# Designing an antibody Fv against a universal stress protein

Target sequence: MYNKILIASALNQGFSDRALAAAKLLVSENGKIIVAHVIEPVNNVVQSFVSKDVESKAYEKIKDLMAERCHDEAVESEILHGQAGREISKYANKIEADCIIIGSHKPGLEDFFLGSTSARVVRYSKCSVHVLR

Starting design: VH: DVQLQESGPSLVKPSQTLSLTCSVTGDSVSSRGWSWIRKFPGNRLEYMGYVAFSGNTYYNPSLKSRISITRDTSKNQYYLDLNSVTTEDTATYYCANKFLSYWGQGTLVTVSA VL: DIVLTQSPATLSVTPGNSVSLSCRASQSVSNYLHWYQQKSHESPRLLIKYASKLQSGIPSRFSGSGSGTDFTLSINSVETEDFGMYFCQQSYGWNYTFGGGTKLEIK

Predicted complex (target, then binder):
Amino acid sequence: MYNKILIASALNQGFSDRALAAAKLLVSENGKIIVAHVIEPVNNVVQSFVSKDVESKAYEKIKDLMAERCHDEAVESEILHGQAGREISKYANKIEADCIIIGSHKPGLEDFFLGSTSARVVRYSKCSVHVLR
Amino acid sequence: DVQLQESGPSLVKPSQTLSLTCSVTGDSVSSRGWSWIRKFPGNRLEYMGYVAFSGNTYYNPSLKSRISITRDTSKNQYYLDLNSVTTEDTATYYCANKFLSYWGQGTLVTVSA
Amino acid sequence: DIVLTQSPATLSVTPGNSVSLSCRASQSVSNYLHWYQQKSHESPRLLIKYASKLQSGIPSRFSGSGSGTDFTLSINSVETEDFGMYFCQQSYGWNYTFGGGTKLEIK
């Protein structure tokens, strides 16, 4: 049983449901589950074509999607900014999570290889990592 | 145990801003989400919104243009500001944790000329 | 918004008898439905969470059932301290809504 589980969410509904189900089985009775999504920066060329109004609406949509995952009292959400693997590992250490739940791959990768995000989290995290396939 | 207590004026004039404080003891205001709820005459409860663990705010659409919820970790308090009040905003205001398992005692705010 | 309709609006009961209060949602809320009691001059008090889970410190004569759209709060052998208002509340969406309440009063 874990006291604080961090879920790295890509906002995929199927993964989010499986990850929450796994976290609920693994979390202690008084434990916490934090669902985190990392917003990665777009390149400067793309940024110059995106209005601030479009960015604000996209951020608000992400806020709403994250809030919709927090039905249960033990579940909280967080939005991070930066490189996904780095930010998840750094945040896990900051909040002293004892378990991280992540997906096994990026879209389009073969089943035998971890995506760069999950590989970085496994390498740099000091706590247990649960990789969902 | 978490304890919550509302404070602020009991009388506010129309068109002014209603400002309330919730003092939190037994937990850090930054460690979880915190809500404001109000009860109108006639026993109708309305969820006003919350500030999440992350600091993100979520407001009832009916209040979105008028409401602000903020927090101050150094004082262990969070706040409600409701702009441009009318007599229809007369209610008992409650602070609570996000999931509404701990409630303050409530404070009656009357909006009257 | 998800509308919660409570019935009856008022329920008169003699202490010792059992009662059931109804809450109906305008769309499915799964089991994310909670029950509160509010006595005169007090704050709401959580009784039942997630449709059927009794909150710590609440007497076992209170129970909850239902899922989806239809929910029931049951009080076995009503005591004089149970009179007051009862509200249901959904947390299926982050914008919580409450039912209109049922007043439980002495017959």
């Amino acid at each position: 049983m874990y006291n604080k589980i961090l879920i790295a969410s890509a906002l995929n509904q199927g993964f989010s449901d499986r990850a929450l189900a796994a976290a609920k089985l693994l979390v202690s009775e008084n434990g916490k589950i934090i669902v985190a999504h990392v917003i990665e920066p777009v390149n400067n060329v793309v940024q110059s074509f995106v209005s601030k109004d479009v960015e604000s609406k996209a951020y608000e949509k992400i806020k709403d999607l994250m809030a919709e995952r927090c039905h249960d009292e033990a579940v909280e959400s967080e939005i991070l900014h930066g490189q996904a693997g780095r930010e998840i590992s750094k945040y896990a250490n900051k909040i002293e999570a004892d378990c991280i739940i992540i997906g096994s791959h990026k879209p389009g990768l073969e089943d035998f290889f971890l995506g760069s995000t999950s590989a970085r989290v496994v390498r740099y995290s000091k706590c247990s990592v649960h990789v969902l396939r | 145990d978490v304890q919550l207590q509302e404070s602020g004026p009991s009388l506010v004039k129309p068109s002014q801003t209603l400002s309330l404080t919730c003092s939190v003891t037994g937990d850090s205001v930054s460690s979880r989400g915190w809500s404001w709820i109000r009860k109108f005459p006639g026993n109708r409860l309305e969820y006003m919104g919350y500030v999440a663990f992350s600091g993100n705010t979520y407001y009832n659409p009916s209040l979105k243009s008028r409401i602000s919820i903020t927090r101050d970790t150094s004082k262990n308090q969070y706040y409600l500001d409701l702009n441009s009040v009318t007599t229809e905003d007369t209610a008992t205001y409650y602070c609570a944790n996000k999931f509404l398992s701990y409630w303050g005692q409530g404070t009656l705010v009357t909006v009257s000329a | 918004d998800i509308v919660l309709t409570q019935s009856p609006a008022t329920l008169s009961v003699t202490p010792g008898n059992s009662v059931s209060l109804s809450c109906r949602a305008s769309q499915s809320v799964s089991n994310y439905l909670h029950w509160y009691q509010q006595k005169s001059h007090e704050s709401p008090r959580l009784l039942i969470k997630y449709a059927s889970k009794l909150q710590s410190g609440i007497p076992s004569r209170f129970s909850g059932s239902g899922s989806g759209t239809d929910f029931t709060l049951s009080i076995n052998s009503v005591e004089t301290e149970d009179f007051g208002m009862y509200f249901c509340q959904q947390s299926y969406g982050w914008n919580y809504t409450f039912g209109g309440g049922t007043k439980l009063e002495i017959k």

The target is a nucleotide-binding universal stress protein of the UspA family, from Pseudomonadota. The starting Fv sits over a helix carrying Lys63 to Glu68, the loop from Cys70 to Ala74, and the strand from Val75 to Glu78. This surface is rich in acidic side chains.

Nothing here rests on binding measurements; every structure and effect is predicted. Binder residues carry the prefix H: (heavy) or L: (light), and target residues carry none. Numbering is sequential along each chain. Each trial mutates the best design so far, the incumbent, and is judged against it.

## The heavy chain along the loop and strand

Trial 1 is H:S101D in CDR-H3, where the serine only grazes Glu73. Modeling suggests that the binder loses much of its affinity. No reliable pose emerges, so there are no new contacts to read. Repulsion between the added carboxylate and Glu73 is a plausible cause.

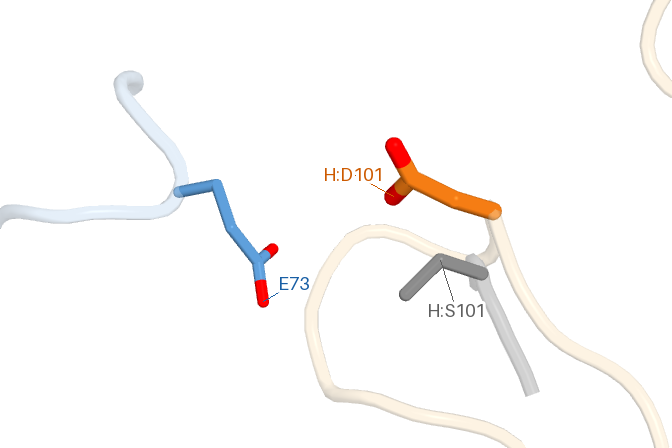
H:S101D beside Glu73, with the old side chain gray, the new one orange and target residues blue, as in all the close-ups. Throughout, dashed lines are the polar contacts of just the one model drawn; some don't hold up in repeat predictions, and the text doesn't count them.

Trial 2 is H:A52G in CDR-H2, where the alanine makes no lasting contact with the target. Per the model, this probably lowers affinity sharply, and the binding mode becomes uncertain. Contacts do not explain the result, although glycine may loosen the loop.

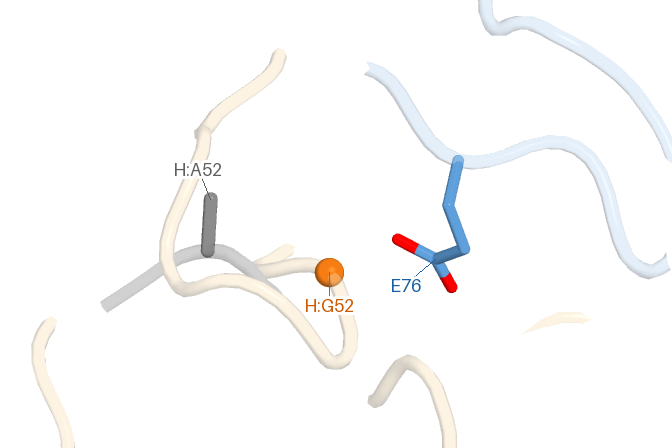
H:A52G, shown with Glu76.

Trial 3 is H:Y58D/H:F99W. H:Tyr58 rests against Lys63 and Ala67 and hydrogen-bonds to the Lys63 backbone, while H:Phe99 lies on Asp72 and Glu73. The computed verdict is strongly detrimental, with no trustworthy pose. Aspartate gives up an aromatic surface and tryptophan may crowd the target's loop, but the two effects cannot be separated.

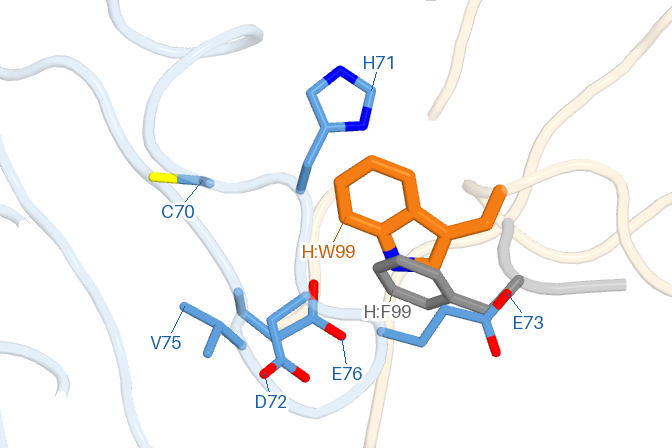
H:F99W, shown with Cys70 to Glu73, Val75 and Glu76.

Trial 4 is H:G33R/H:T57W. The CDR-H1 glycine just brushes Glu76, and the CDR-H2 threonine forms a backbone hydrogen bond with Lys63. With this pair, the modeled complex seems far more loosely bound, and the Fv cannot be placed reliably. Arginine might suit a glutamate in charge, but either new side chain could be too bulky.

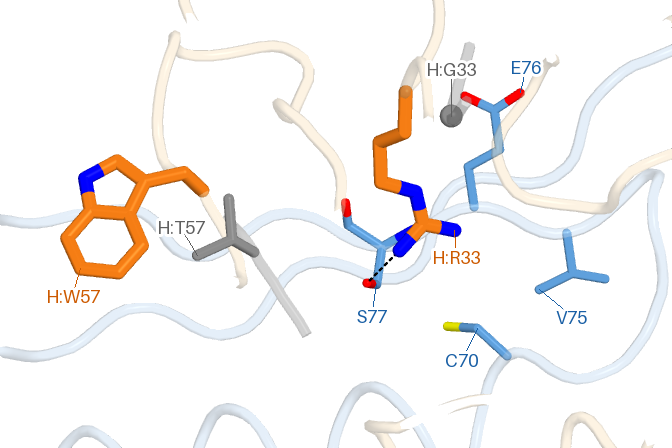
H:G33R/H:T57W, shown with Cys70 and Val75 to Ser77.

Trial 5 is H:F99S, which replaces only the ring lying on Asp72 and Glu73. Modeling suggests that the binder loses affinity, again without a dependable pose. Serine is probably too small to cover the loop as phenylalanine does.

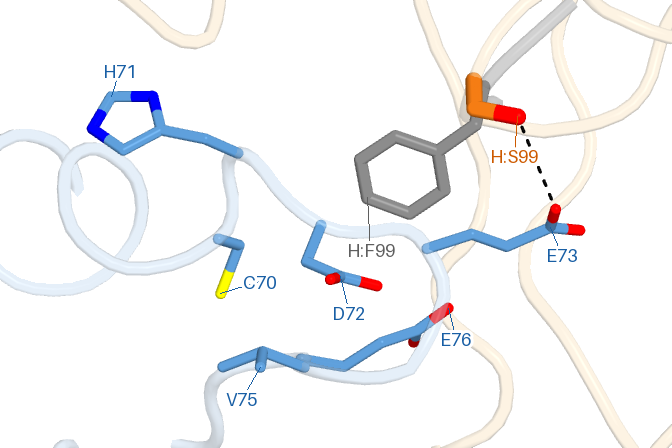
H:F99S, shown with Cys70 to Glu73, Val75 and Glu76.

Trial 6 is H:A52G/H:S54T, both in CDR-H2. The alanine has no stable contact, and the serine leans on Glu78. Per the model, the pair probably boosts affinity, and it becomes the incumbent.

The pose shifts. H:Gly52 grazes Glu76, and H:Thr54 lightly touches Ile34, Glu76, Glu78 and Tyr91. H:Phe53 gains packing on Ala74 and on Lys32, which shares another strand with Ile34. H:Arg32 replaces L:Lys49 as the salt-bridge partner of Glu73, while the H:Thr57 bond to Lys63 and the H:Tyr58 packing on Ala67 are lost. Since H:A52G alone fares badly, threonine makes the difference in this background, perhaps by favoring the new pose. Whether it needs the glycine is untested.

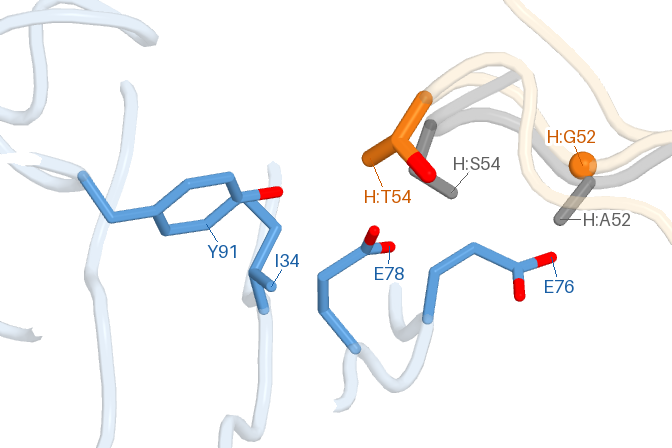
H:A52G/H:S54T with Ile34, Glu76, Glu78 and Tyr91, the earlier binder superposed on the variant's pose.

## CDR-L3, CDR-H1 and CDR-H3

Trial 7 is H:V29I/L:W94K. The CDR-H1 valine has no regular target contact, while the CDR-L3 tryptophan covers Asp64 and Ala67 and hydrogen-bonds to Asp64. The predicted verdict is detrimental. H:Ile29 stays off the target, and L:Lys94 forms a salt bridge with Asp64 but leaves Ala67. H:Tyr58 also loses its packing on Lys63 and its hydrogen bond to Ser77. An ion pair may be a poor trade for a broad ring on the helix, though the isoleucine could contribute indirectly.

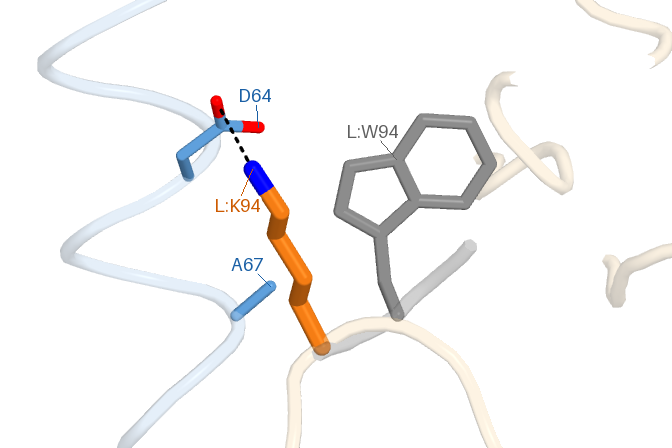
L:W94K, shown with Asp64 and Ala67.

Trial 8 is H:S31I in CDR-H1, where the serine makes a backbone hydrogen bond with Lys32. With this mutation, the predicted complex seems more loosely bound. Isoleucine keeps the bond and adds packing on Lys32, but neighboring H:Arg32 loses its salt bridge to Glu73. That loss likely outweighs the added packing.

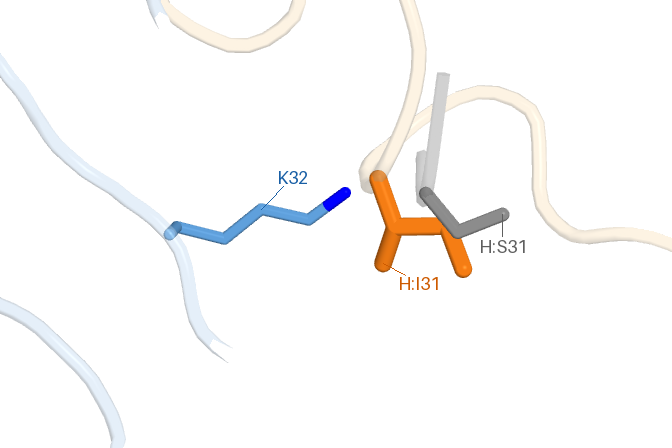
H:S31I, shown with Lys32.

Trial 9 is H:N97Y/H:K98R in CDR-H3. The asparagine makes only glancing contact with Glu73, and the lysine forms a salt bridge with Glu76. Modeling suggests that the binder gains affinity, and both mutations enter the incumbent.

H:Tyr97 still only skims Glu73, and H:Arg98 trades the salt bridge for a hydrogen bond to the Val75 backbone. Glu76 loses its bond to H:Asn56 but gains backbone hydrogen bonds with H:Phe53 and H:Thr54, as well as a bond to the threonine side chain. Closer pairing of CDR-H2 with the strand may explain the gain, which cannot be assigned to either mutation alone.

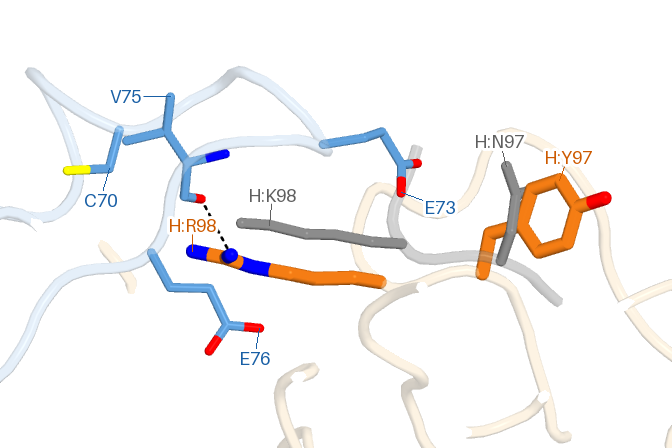
H:N97Y/H:K98R, shown with Cys70, Glu73, Val75 and Glu76.

## CDR-H2 and the light-chain loops

Trial 10 is H:N56R/L:G93F. The CDR-H2 asparagine hydrogen-bonds to Glu78, and the CDR-L3 glycine is only just in touch with Asp64 and Ala67. Per the model, the pair probably lowers affinity.

H:Arg56 forms a salt bridge with Glu78 and a hydrogen bond to Tyr59, and L:Phe93 lies against Asp64 and Glu68. H:Thr57 regains its bond to Lys63, and H:Tyr58 its packing on Ala67. However, the arginine sits close to the like-charged Lys63, and the phenylalanine covers acidic residues without offering them a polar partner. Either could offset the added contacts.

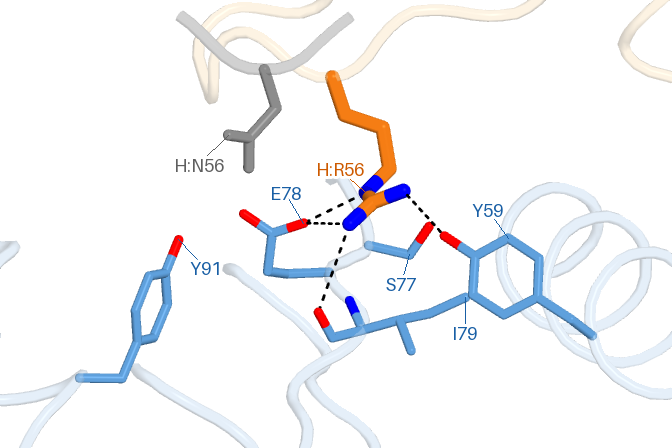
H:N56R, shown with Tyr59, Ser77 to Ile79 and Tyr91.

Trial 11 is H:F53L/L:Y32P. H:Phe53 nestles among Lys32, Ile34, Ala74, Val75 and Glu76 and makes a backbone hydrogen bond with Glu76. L:Tyr32, in CDR-L1, rests on His71. The computed verdict is strongly detrimental, and no credible pose is found. Leucine may fill the patch less well, and proline both removes a ring and constrains the backbone. Their shares of the loss are unknown.

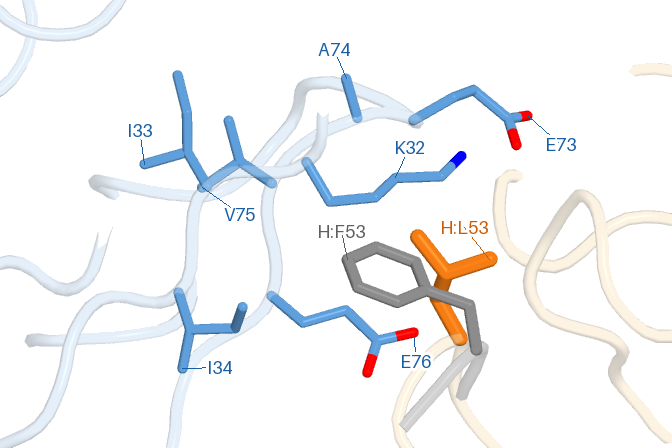
H:F53L with Lys32 to Ile34 and Glu73 to Glu76, the variant superposed on the earlier design's pose.

Trial 12 is L:G93K, at the glycine that grazes Asp64 and Ala67. With this mutation, the modeled complex seems more tightly bound, and the variant becomes the incumbent. The lysine lies along Glu68 and forms a salt bridge with it. The H:Thr57 and H:Tyr58 contacts return here as in trial 10, so they alone do not ensure a gain. The likely advantage is a complementary charge added without sacrificing an existing side chain, in contrast to L:W94K.

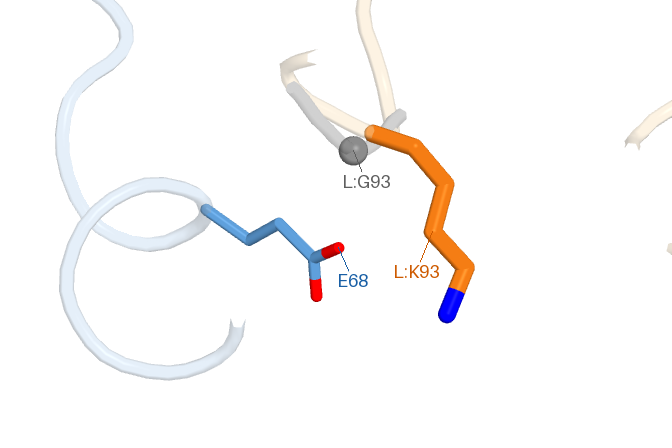
L:G93K with Glu68, the earlier binder superposed on the variant's pose.

## The His71 loop and its flanks

Trial 13 is H:F99R, where the phenylalanine now spans Cys70 to Glu73. Modeling suggests that the binder loses affinity. Arginine keeps packing on Asp72 and Glu73 and makes a backbone hydrogen bond with Glu73, but it forms no salt bridge and leaves Cys70 and His71. L:Tyr50 loses its bond to the His71 backbone, and L:Trp94 its packing on Asp64. Together with H:F99S, this suggests that the ring's fit matters more here than charge.

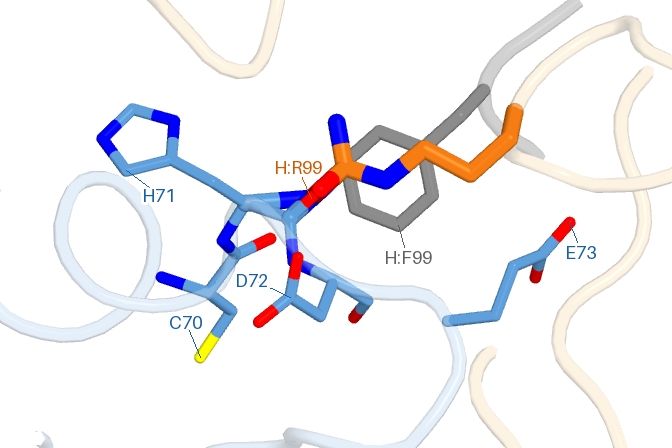
H:F99R, shown with Cys70 to Glu73.

Trial 14 is H:N56Y/L:Y32W. The asparagine hydrogen-bonds to Glu78, and the tyrosine lies on His71. Per the model, the pair probably lowers affinity by a large margin.

H:Tyr56 settles against Lys63 and Ile79, leaving H:Thr54 to bond with Glu78, while L:Trp32 stays on His71. H:Tyr58 loses its bond to Ser77, and L:Lys93 its packing on Glu68. The larger rings may displace their neighbors, although these modest changes hardly explain so large a drop.

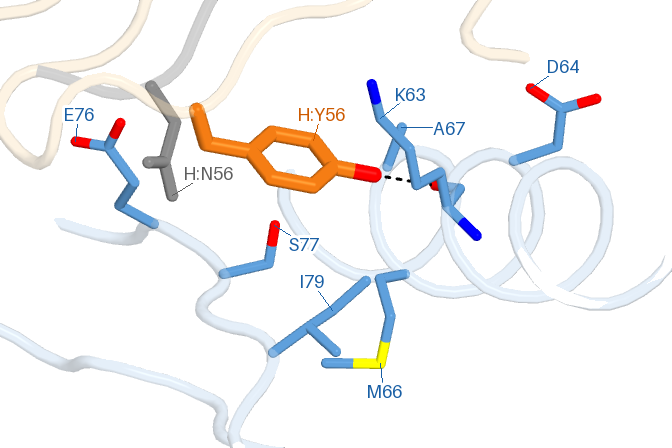
H:N56Y, shown with Lys63, Asp64, Met66, Ala67, Glu76, Ser77 and Ile79.

## What the target asks of a binder

The best design overall comes from trial 12 and carries H:A52G/H:S54T/H:N97Y/H:K98R/L:G93K. It is predicted to bind far better than the start, with a confidently modeled interface.

Final design: VH: DVQLQESGPSLVKPSQTLSLTCSVTGDSVSSRGWSWIRKFPGNRLEYMGYVGFTGNTYYNPSLKSRISITRDTSKNQYYLDLNSVTTEDTATYYCAYRFLSYWGQGTLVTVSA VL: DIVLTQSPATLSVTPGNSVSLSCRASQSVSNYLHWYQQKSHESPRLLIKYASKLQSGIPSRFSGSGSGTDFTLSINSVETEDFGMYFCQQSYKWNYTFGGGTKLEIK

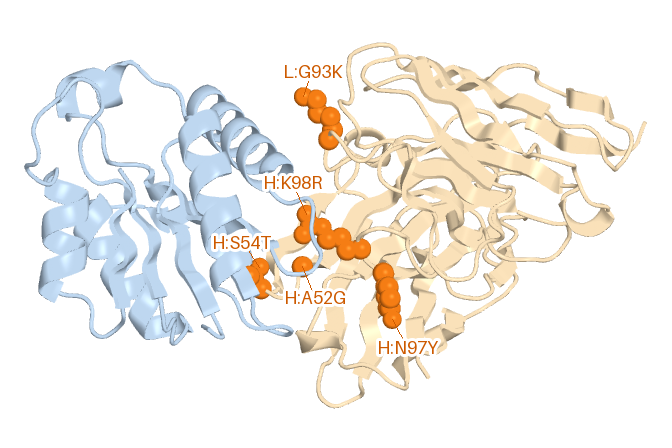
The whole final complex, with the target pale blue, the binder pale orange and side chains that differ from the start as orange spheres.

The predictions favor aromatic rings across the core: H:Phe53 on the strands, H:Phe99 and L:Tyr32 on the His71 loop, and H:Tyr58 and L:Trp94 on the helix. The evidence is clearest for H:Phe99, the only one mutated alone.

Along the strands, they favor compact polar residues: H:Thr54 at Glu76, H:Asn56 at Glu78 and H:Ser31 at Lys32. Positive charge suits particular spots, with L:Lys93 pairing with Glu68 and H:Arg32 with Glu73. H:Arg98, which arrives together with H:Tyr97, bonds to the Cys70 backbone in the final model.

The predictions disfavor an acid at H:101 and H:Gly52 without H:Thr54. Variants with bulkier residues at H:31 or H:56, or at H:33 and H:57 together, also fare worse, though most carry a second mutation. Despite the acidic surface, the models give no support to trading a well-seated ring for a positive charge.